The target is a FAS1-like dehydratase domain-containing protein from Actinomycetota.

Target sequence: MNVIERWRSLVGERSQPVVNLVERGAVRKFAEAIGDPNPLYVDEEAAKKSRYAGLIAPPTFPRTFEYGRIEDMYWPDSGMIHGEHRVSYEHGPLKVGDEIHCYTEFKSYDEKESRGGLLGFIVLERFGEGSGGERLFTMSDTAIVTPTLRKTLGT

Starting binder, an 88-residue miniprotein: MISSFDQLEALIFNKLMRFFLNSPEPPPPPTEEQEKEAKEEVKKIIDKNFKNDPVKIEVTLEPPSDEGYTLSMKFFPDFLEDFDDVEI

Predicted starting complex, target first:
Amino acid sequence: MNVIERWRSLVGERSQPVVNLVERGAVRKFAEAIGDPNPLYVDEEAAKKSRYAGLIAPPTFPRTFEYGRIEDMYWPDSGMIHGEHRVSYEHGPLKVGDEIHCYTEFKSYDEKESRGGLLGFIVLERFGEGSGGERLFTMSDTAIVTPTLRKTLGT
Amino acid sequence: MISSFDQLEALIFNKLMRFFLNSPEPPPPPTEEQEKEAKEEVKKIIDKNFKNDPVKIEVTLEPPSDEGYTLSMKFFPDFLEDFDDVEI
């Protein structure tokens, strides 16, 4: 089974979960690192008065989480190009104190014709669920496989 | 440690989301003027960081609500202009 065939066989596969806690100190460190000291992230008194009734995490905070790995998923060192980053929330921002069950999922592999040859498109998701199984956020990354790399991986 | 790309993405998304997150109640959809100002700020950030880069970047935010929101950053490298019917 070549790498392209293996990717197609992985569609829909999920990692085992990793539990992450939205910690106050980690949120503060992240807010400082990105240069955004929004009171909603760092000032407990101000955040309590907000419509969230407590501290929240910035939209990209889930990048700091740990996610499980999908077994047997090959990822090339080169020839992969970023196509899209997408972040979706279903119920507003994450709150400090949330316990989140996080996964990686191999979402899709597709190919499209181009003048330079056949392009591959991989979509990976990293997502988090609350304790009741409700989807809280989904980060989606699309990677483009160049025609040259696709030919190499297809042999 | 947070990469320079992660910092840039966070800054852009924070600019797009500031009005919604910091409002005391869920706000109405942004006015055309508010959208224009937000887009100008995002453009400045992109230009500072990618001015001479051979890639075009699009950033979008669907109007946010308490039912959810979606932020997207799409990259269009120059070589995609040579591919027929490619859509990211």
């Amino acid at each position: 089974m070549n790498v392209i065939e293996r990717w197609r066989s992985l569609v829909g596969e999920r990692s085992q979960p990793v539990v992450n806690l939205v910690e106050r100190g980690a949120v503060r460190k992240f807010a400082e690192a990105i240069g955004d000291p929004n009171p909603l992230y760092v000032d407990e008194e101000a955040a309590k008065k907000s419509r969230y009734a407590g501290l929240i995490a910035p939209p990209t905070f889930p990048r700091t989480f740990e996610y499980g790995r999908i077994e047997d998923m090959y990822w090339p060192d080169s020839g992969m190009i970023h196509g899209e980053h997408r972040v979706s929330y279903e119920h507003g921002p994450l709150k400090v104190g949330d316990e989140i069950h996080c996964y990686t999922e191999f979402k899709s592999y597709d190919e499209k014709e181009s003048r330079g040859g056949l392009l591959g498109f991989i979509v990976l998701e990293r997502f988090g669920e609350g304790s009741g199984g409700e989807r809280l956020f989904t980060m989606s990354d699309t990677a483009i496989v160049t025609p040259t790399l696709r030919k190499t991986l297809g042999t | 440690m947070i990469s320079s790309f992660d910092q840039l993405e966070a800054l852009i998304f924070n600019k797009l989301m500031r009005f919604f997150l910091n409002s005391p109640e869920p706000p109405p959809p942004p006015t055309e003027e508010q959208e224009k100002e937000a887009k100008e700020e995002v453009k400045k950030i992109i230009d500072k960081n990618f001015k001479n880069d051979p890639v075009k970047i699009e950033v979008t935010l669907e109007p946010p609500s308490d039912e959810g929101y979606t932020l997207s950053m799409k990259f269009f490298p120059d070589f995609l202009e040579d591919f027929d019917d490619v859509e990211i």

The site includes a target strand, Ile81 to Tyr89, which pairs with the binder's second strand. Beside it, the binder's first helix covers a largely nonpolar patch around target Phe30, Ile34 and Pro59, bordered by the charged Asp36, Arg51 and Arg63. All structures and effects on binding here are a prediction model's presumably reasonable guesses, not measurements.

## Variant 1

Q: What does S72T do in the binder's second strand?

A: Predicted affinity is higher. Binder Ser72 hydrogen-bonds to target Glu84, whereas Thr72 rests against that residue. Threonine's branched side chain suits strands, which may outweigh the lost bond. S72T is carried forward.

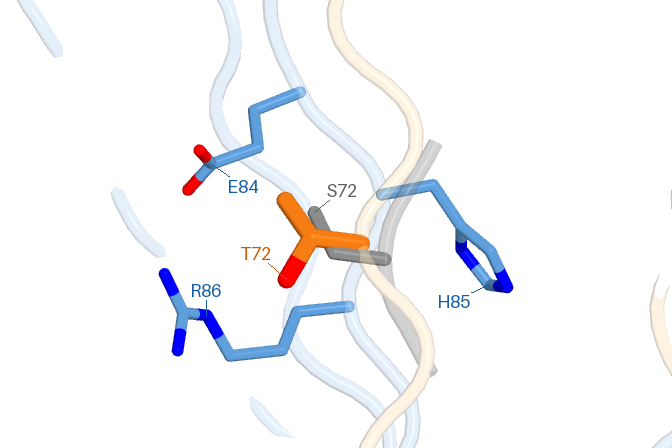
S72T, with the old side chain in gray, the new one in orange, and target Glu84, His85 and Arg86 in blue. The close-ups each come from a single predicted structure, whose polar contacts are dashed; the text goes by what most predictions agree on, which may be fewer bonds.

## Variant 2

Q: How does F20M+L21I fare at the end of the first helix?

A: It is strongly disfavored by the calculation. The backbone hydrogen bonds to target Arg51 and Tyr52 persist, but where binder Leu21 touches target Ile56, Pro59 and Pro93, Ile21 reaches only Pro59. Isoleucine's shape may fit less well, though F20M could also contribute.

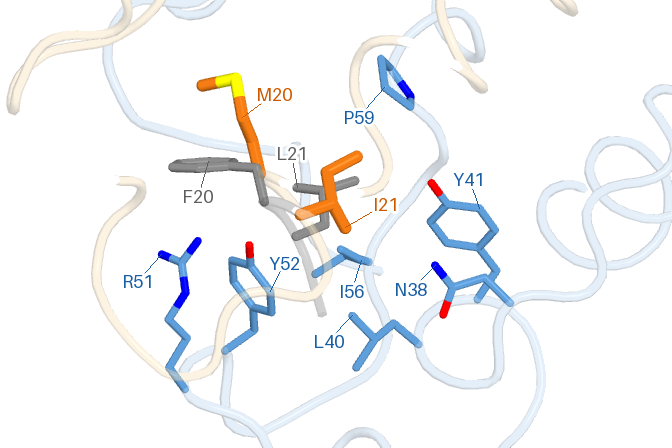
F20M+L21I with target Arg51, Tyr52, Ile56 and Pro59.

## Variant 3

Q: What about F75A+E81K, in the second strand and third helix?

A: Predicted affinity is far lower. Binder Ala75 keeps the backbone bond to target Gly83 but lacks the ring that lies across His82, Gly83 and Glu84. Binder Glu81 only grazes target Arg115, and Lys81 finds no lasting partner. The missing ring is a plausible cause, but the charge reversal is not tested separately.

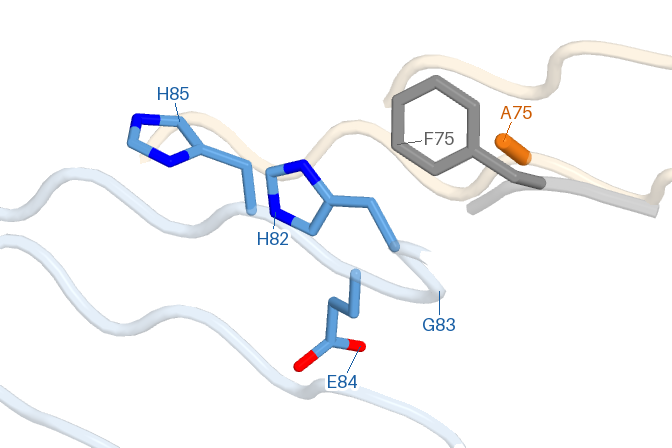
F75A with target His82, Gly83, Glu84 and His85.

## Variant 4

Q: What follows from A10V+S23V, in the first helix and the loop after it?

A: The pair is expected to reduce affinity greatly. Beforehand, binder Ala10 sits against target Ile34, and binder Ser23 has a backbone hydrogen bond with target Arg51. The variant cannot be placed reliably, so its contacts are unknown. Valine might crowd the helix face, but either mutation could be responsible.

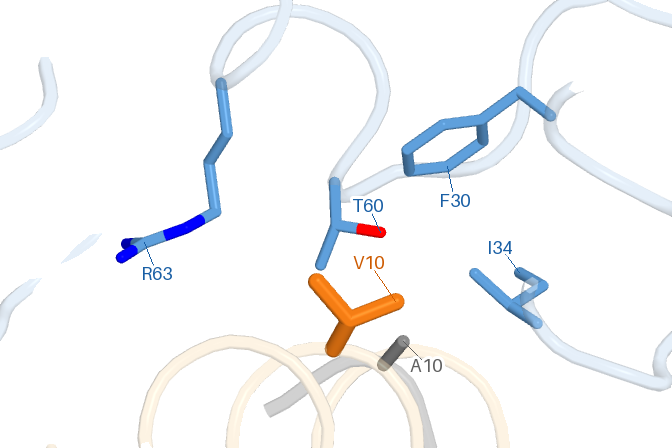
A10V with target Phe30, Ile34, Thr60 and Arg63.

## Variant 5

Q: What happens when Y69F removes a hydroxyl from the second strand?

A: The variant is inferior by the score. Backbone pairing and packing with target Tyr89 remain, while the ring trades target Gly92 for Pro59. Binder Phe13 loses target Tyr89, and binder Leu21 loses target Ile56. The hydroxyl shows no bond to the target, so any role it has may be indirect.

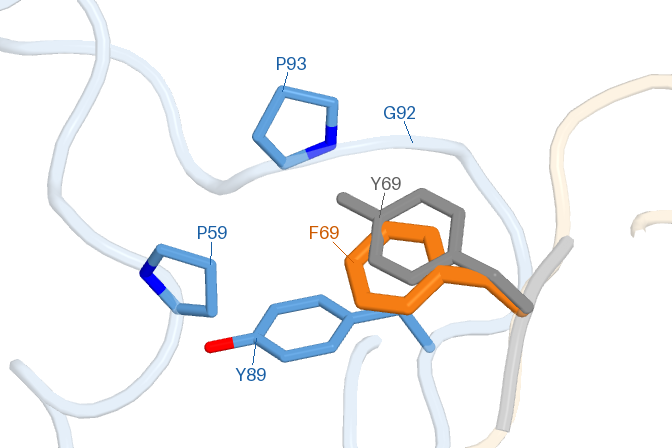
Y69F with target Pro59, Tyr89, Gly92 and Pro93.

## Variant 6

Q: How does G68A fare in the loop before that strand?

A: Predicted affinity is lower. Binder Gly68 just brushes target Tyr89 and Glu90, while Ala68 settles against Glu90. The salt bridge to target Arg51 passes from binder Asp66 to Glu67, and binder Phe13 and Leu21 each lose some packing. The loop may need glycine's flexibility.

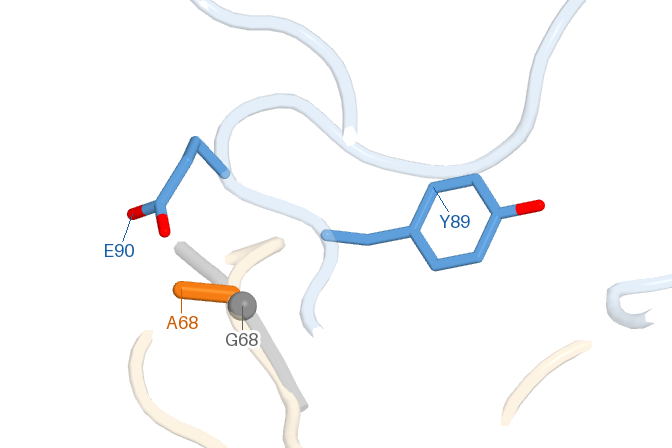
G68A with target Tyr89 and Glu90.

## Variant 7

Q: What does R18L+G68I do, in the first helix and that same loop?

A: The calculation strongly disfavors it. No trustworthy arrangement of the complex emerges. Leucine cannot make binder Arg18's salt bridge to target Asp36, and isoleucine may strain a loop where even alanine is disfavored, but the two effects cannot be separated.

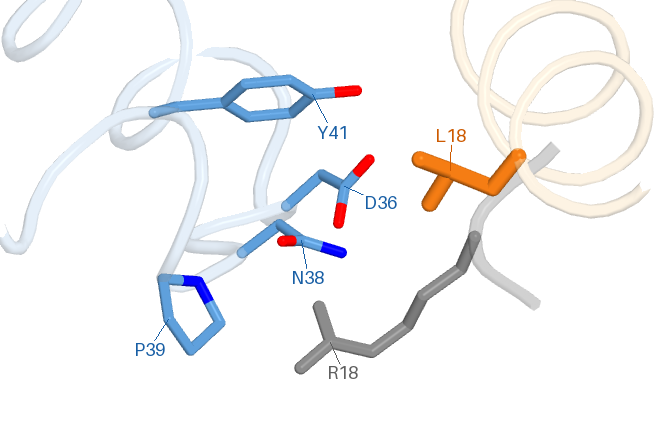
R18L with target Asp36, Asn38, Pro39 and Tyr41.

## Variant 8

Q: What about Q7M+I88V, in the first helix and at the C-terminus?

A: The pair is expected to enhance affinity. Binder Gln7 has no stable contact, whereas Met7 lightly touches target Ala33 and Ile34. Val88 gives up Ile88's contact with target Ile144. Binder Ala10 now meets target Phe30, and binder Leu11 and Asn14 meet target Ile34, although binder Asp6 and Glu9 lose contacts. The helix may sit more snugly on the nonpolar patch, but neither mutation can be credited alone. Both join S72T in the best design so far.

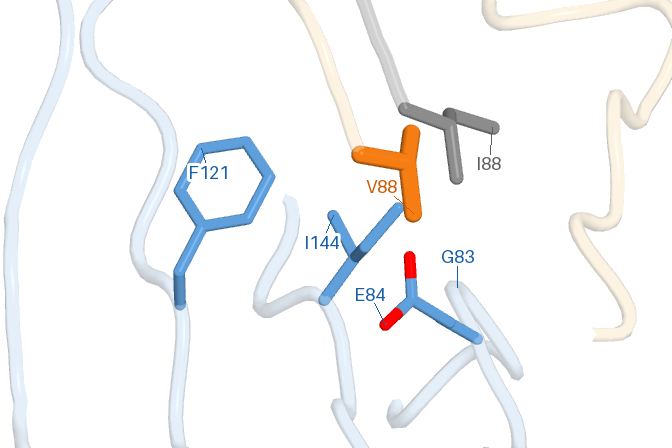
I88V with target Gly83, Glu84, Phe121 and Ile144.

## Variant 9

Q: What happens when F75Y adds a hydroxyl to the second strand?

A: Predicted affinity is much lower. Binder Tyr75 retains target His82, His85 and the Gly83 backbone bond but leaves Glu84. Binder Pro77 also parts from target Ile81, and binder Asp66 from target Arg51. The site may accommodate the added polar group poorly.

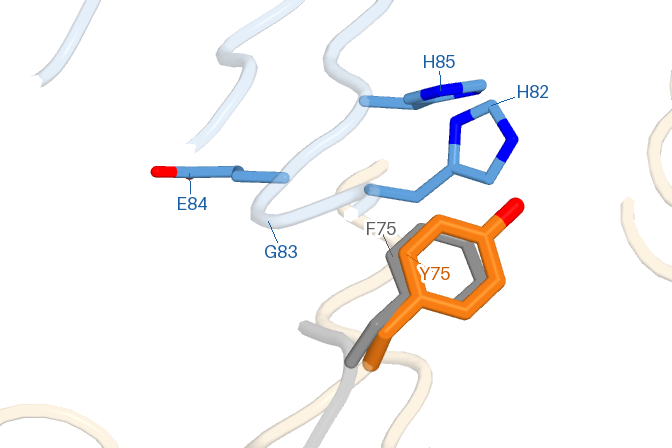
F75Y with target His82, Gly83, Glu84 and His85.

## Variant 10

Q: How does L71K fare in the same strand?

A: It is far inferior by the score. Both residues pair with target Val87 through the backbone, but first-helix contacts shift: binder Leu11 loses target Ile34, and binder Asn14 loses its bond to target Asp36. A charge here may disturb how the binder's strand and helix fit together.

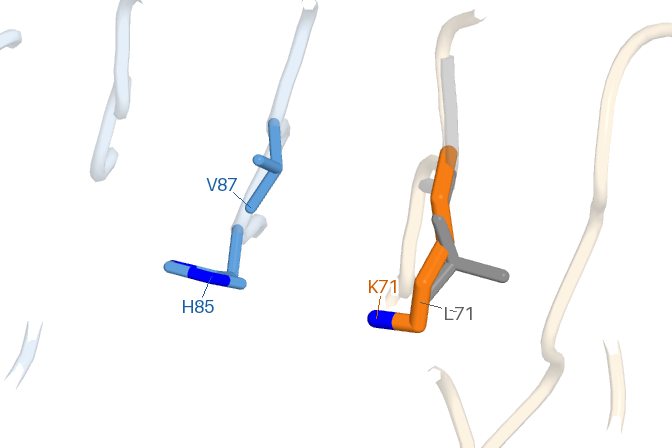
L71K with target His85 and Val87.

## Variant 11

Q: What does L21F do near the end of the first helix?

A: It is expected to reduce affinity sharply. Binder Phe21 keeps target Ile56 and Pro93 and adds packing against Tyr52 and Pro59, but the backbone bond to Tyr52 disappears. Farther along the helix, contacts with target Phe30 and Ile34 are lost, suggesting that the larger ring displaces it.

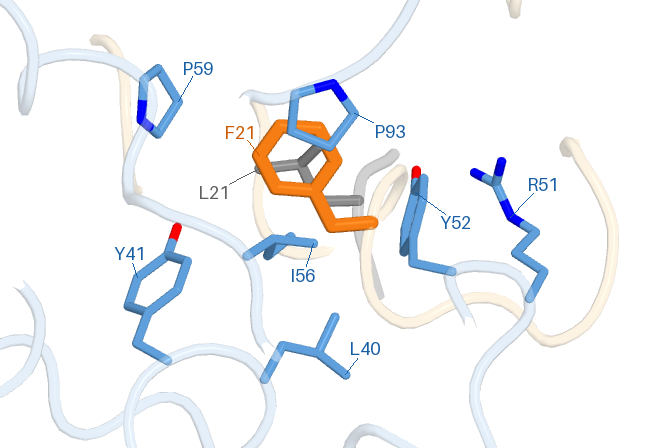
L21F with target Tyr52, Ile56, Pro59 and Pro93.

## Variant 12

Q: What about F83N, in the binder's tail?

A: Predicted affinity is essentially unchanged. Binder Phe83 leans on target Leu119, while Asn83 makes no consistent contact, so this nonpolar packing seems to contribute little. The mutation is not kept.

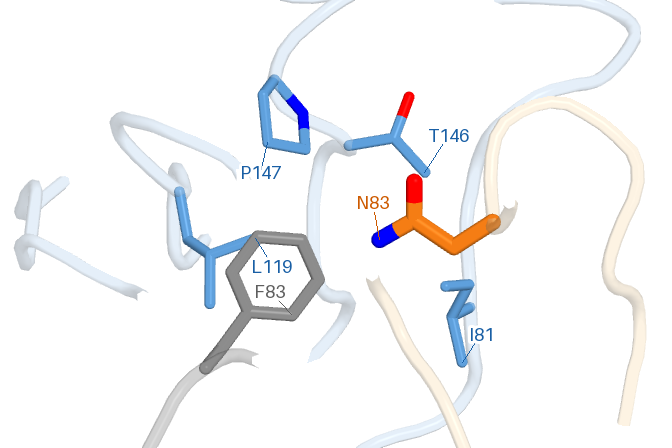
F83N, with the old binder laid onto the new pose, beside target Ile81, Leu119, Thr146 and Pro147.

## Variant 13

Q: How does F5Y fare early in the first helix?

A: The calculation is about neutral. Either ring lies against target His82, so there appears to be room for the hydroxyl. The best design so far retains Phe5.

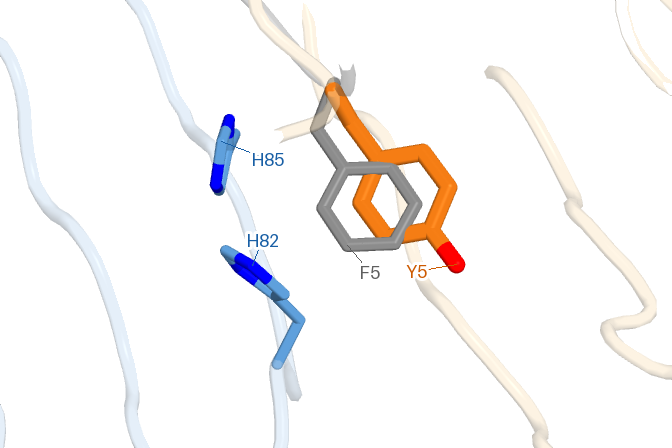
F5Y with target His82 and His85.

## Variant 14

Q: What happens when the second strand carries Y69F+F75Y?

A: Predicted affinity is far lower. Binder Phe69 preserves the contacts with target Tyr89, while binder Tyr75 keeps its backbone bond but loses target Glu84 and His85. Each mutation is disfavored alone, and combining them brings no rescue.

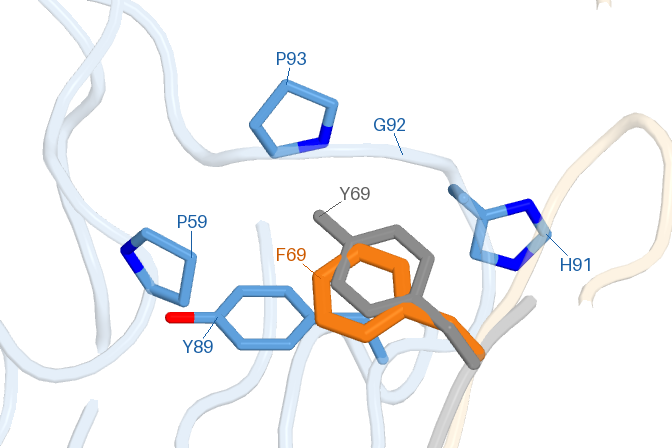
Y69F with target Pro59, Tyr89, His91, Gly92 and Pro93.

## Variant 15

Q: What does L71F+F83L do, in the strand and tail?

A: It is roughly level by the score and is not adopted. Binder Phe71 maintains the backbone bond to target Val87, and binder residue 83 moves from target Leu119 to Phe121. Set beside L71K, this suggests that position 71 accepts nonpolar bulk more readily than charge, though the paired mutations could offset each other.

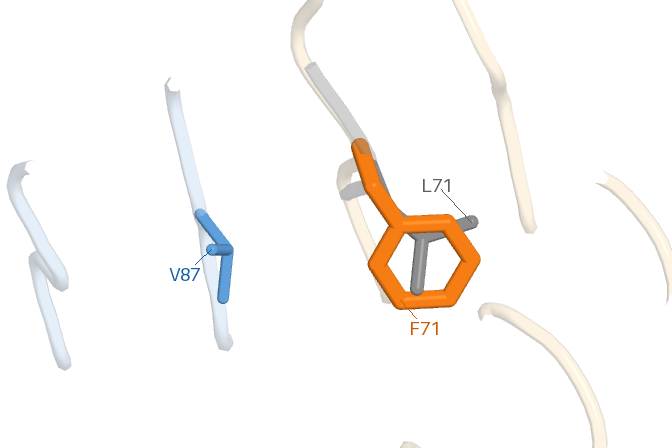
L71F with target Val87.

## Variant 16

Q: What about D6E+Y69F, in the first helix and second strand?

A: It is disfavored by the calculation. Binder Asp6 scarcely reaches target Arg63, while the longer Glu6 forms a salt bridge with it. Binder Phe69 keeps target Tyr89 and adds Pro59 and Gly92, but the helix loses some packing at target Phe30 and Ile34. Y69F may again be the liability, although its own contacts do not explain why.

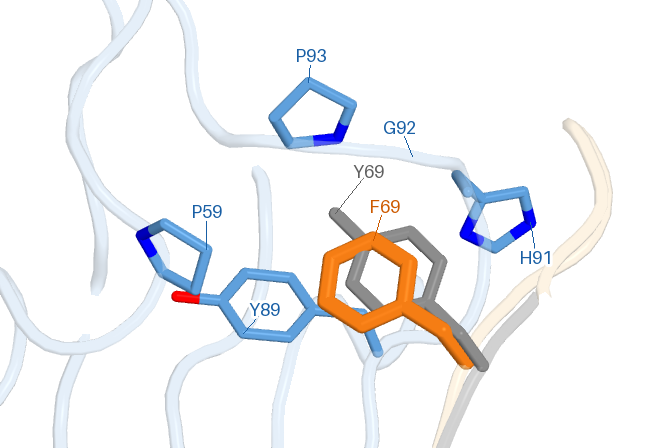
Y69F beside target Pro59, Tyr89, His91, Gly92 and Pro93.

## Variant 17

Q: How does T70I+E81M fare, in the second strand and third helix?

A: It is expected to reduce affinity greatly. Binder Ile70 still lies against target Arg86 and Ser88 but cannot make Thr70's hydrogen bond to Ser88. Neither Glu81 nor Met81 of the binder engages the target steadily. The lost hydroxyl is the likelier cause, though it is not isolated.

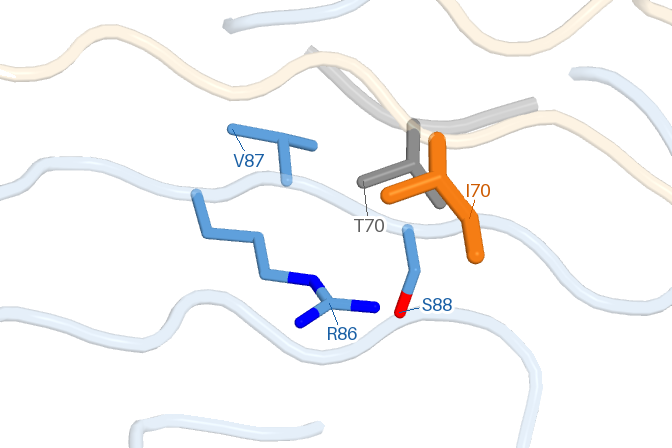
T70I with target Arg86, Val87 and Ser88.

## The overall best design

The best design is variant 8, carrying Q7M+S72T+I88V. Its predicted affinity is far higher than that of the start, and its interface is modelled with confidence.

Its sequence: MISSFDMLEALIFNKLMRFFLNSPEPPPPPTEEQEKEAKEEVKKIIDKNFKNDPVKIEVTLEPPSDEGYTLTMKFFPDFLEDFDDVEV

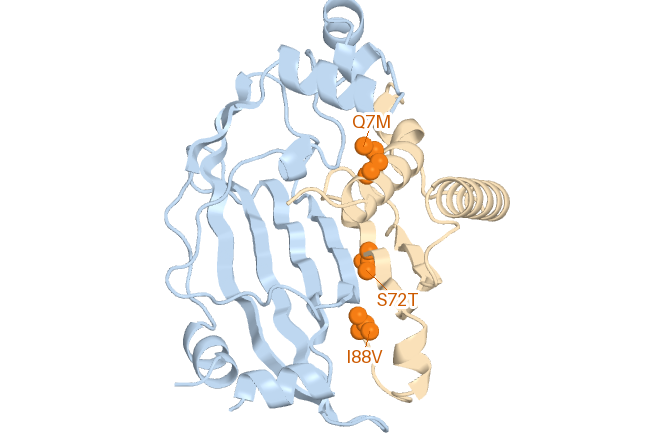
The whole final complex, with the target in pale blue, the binder in pale orange and the Q7M+S72T+I88V side chains as orange spheres.

## What this target wants from a binder

The predictions favor a binder strand whose residues 69, 71, 73 and 75 pair through the backbone with target Tyr89, Val87, His85 and Gly83. That pairing survives in many disfavored variants, so side chains matter too. The preferred binder has tyrosine at 69, a nonpolar residue at 71, threonine at 72 and phenylalanine at 75, with glycine at 68 and probably a hydroxyl at 70 for target Ser88.

They also favor a helix seated on target Phe30, Ile34 and Pro59 through binder Ala10, Leu11, Phe13, Asn14 and Met17, with leucine at 21 fitting against target Ile56 and Pro93. Around this patch, binder Glu9, Arg18 and Asp66 complement the charges of target Arg63, Asp36 and Arg51. Binder Met7 and Val88 are supported only as a pair, while positions 5 and 83 tolerate the changes tried.

The predictions argue against exchanging phenylalanine and tyrosine at binder positions 69 or 75, placing lysine at 71, or enlarging Gly68 or Leu21. Evidence from paired mutations also suggests caution about replacing Ala10, Arg18 or Thr70. A new local contact is no guarantee of higher predicted affinity, especially when packing elsewhere is lost.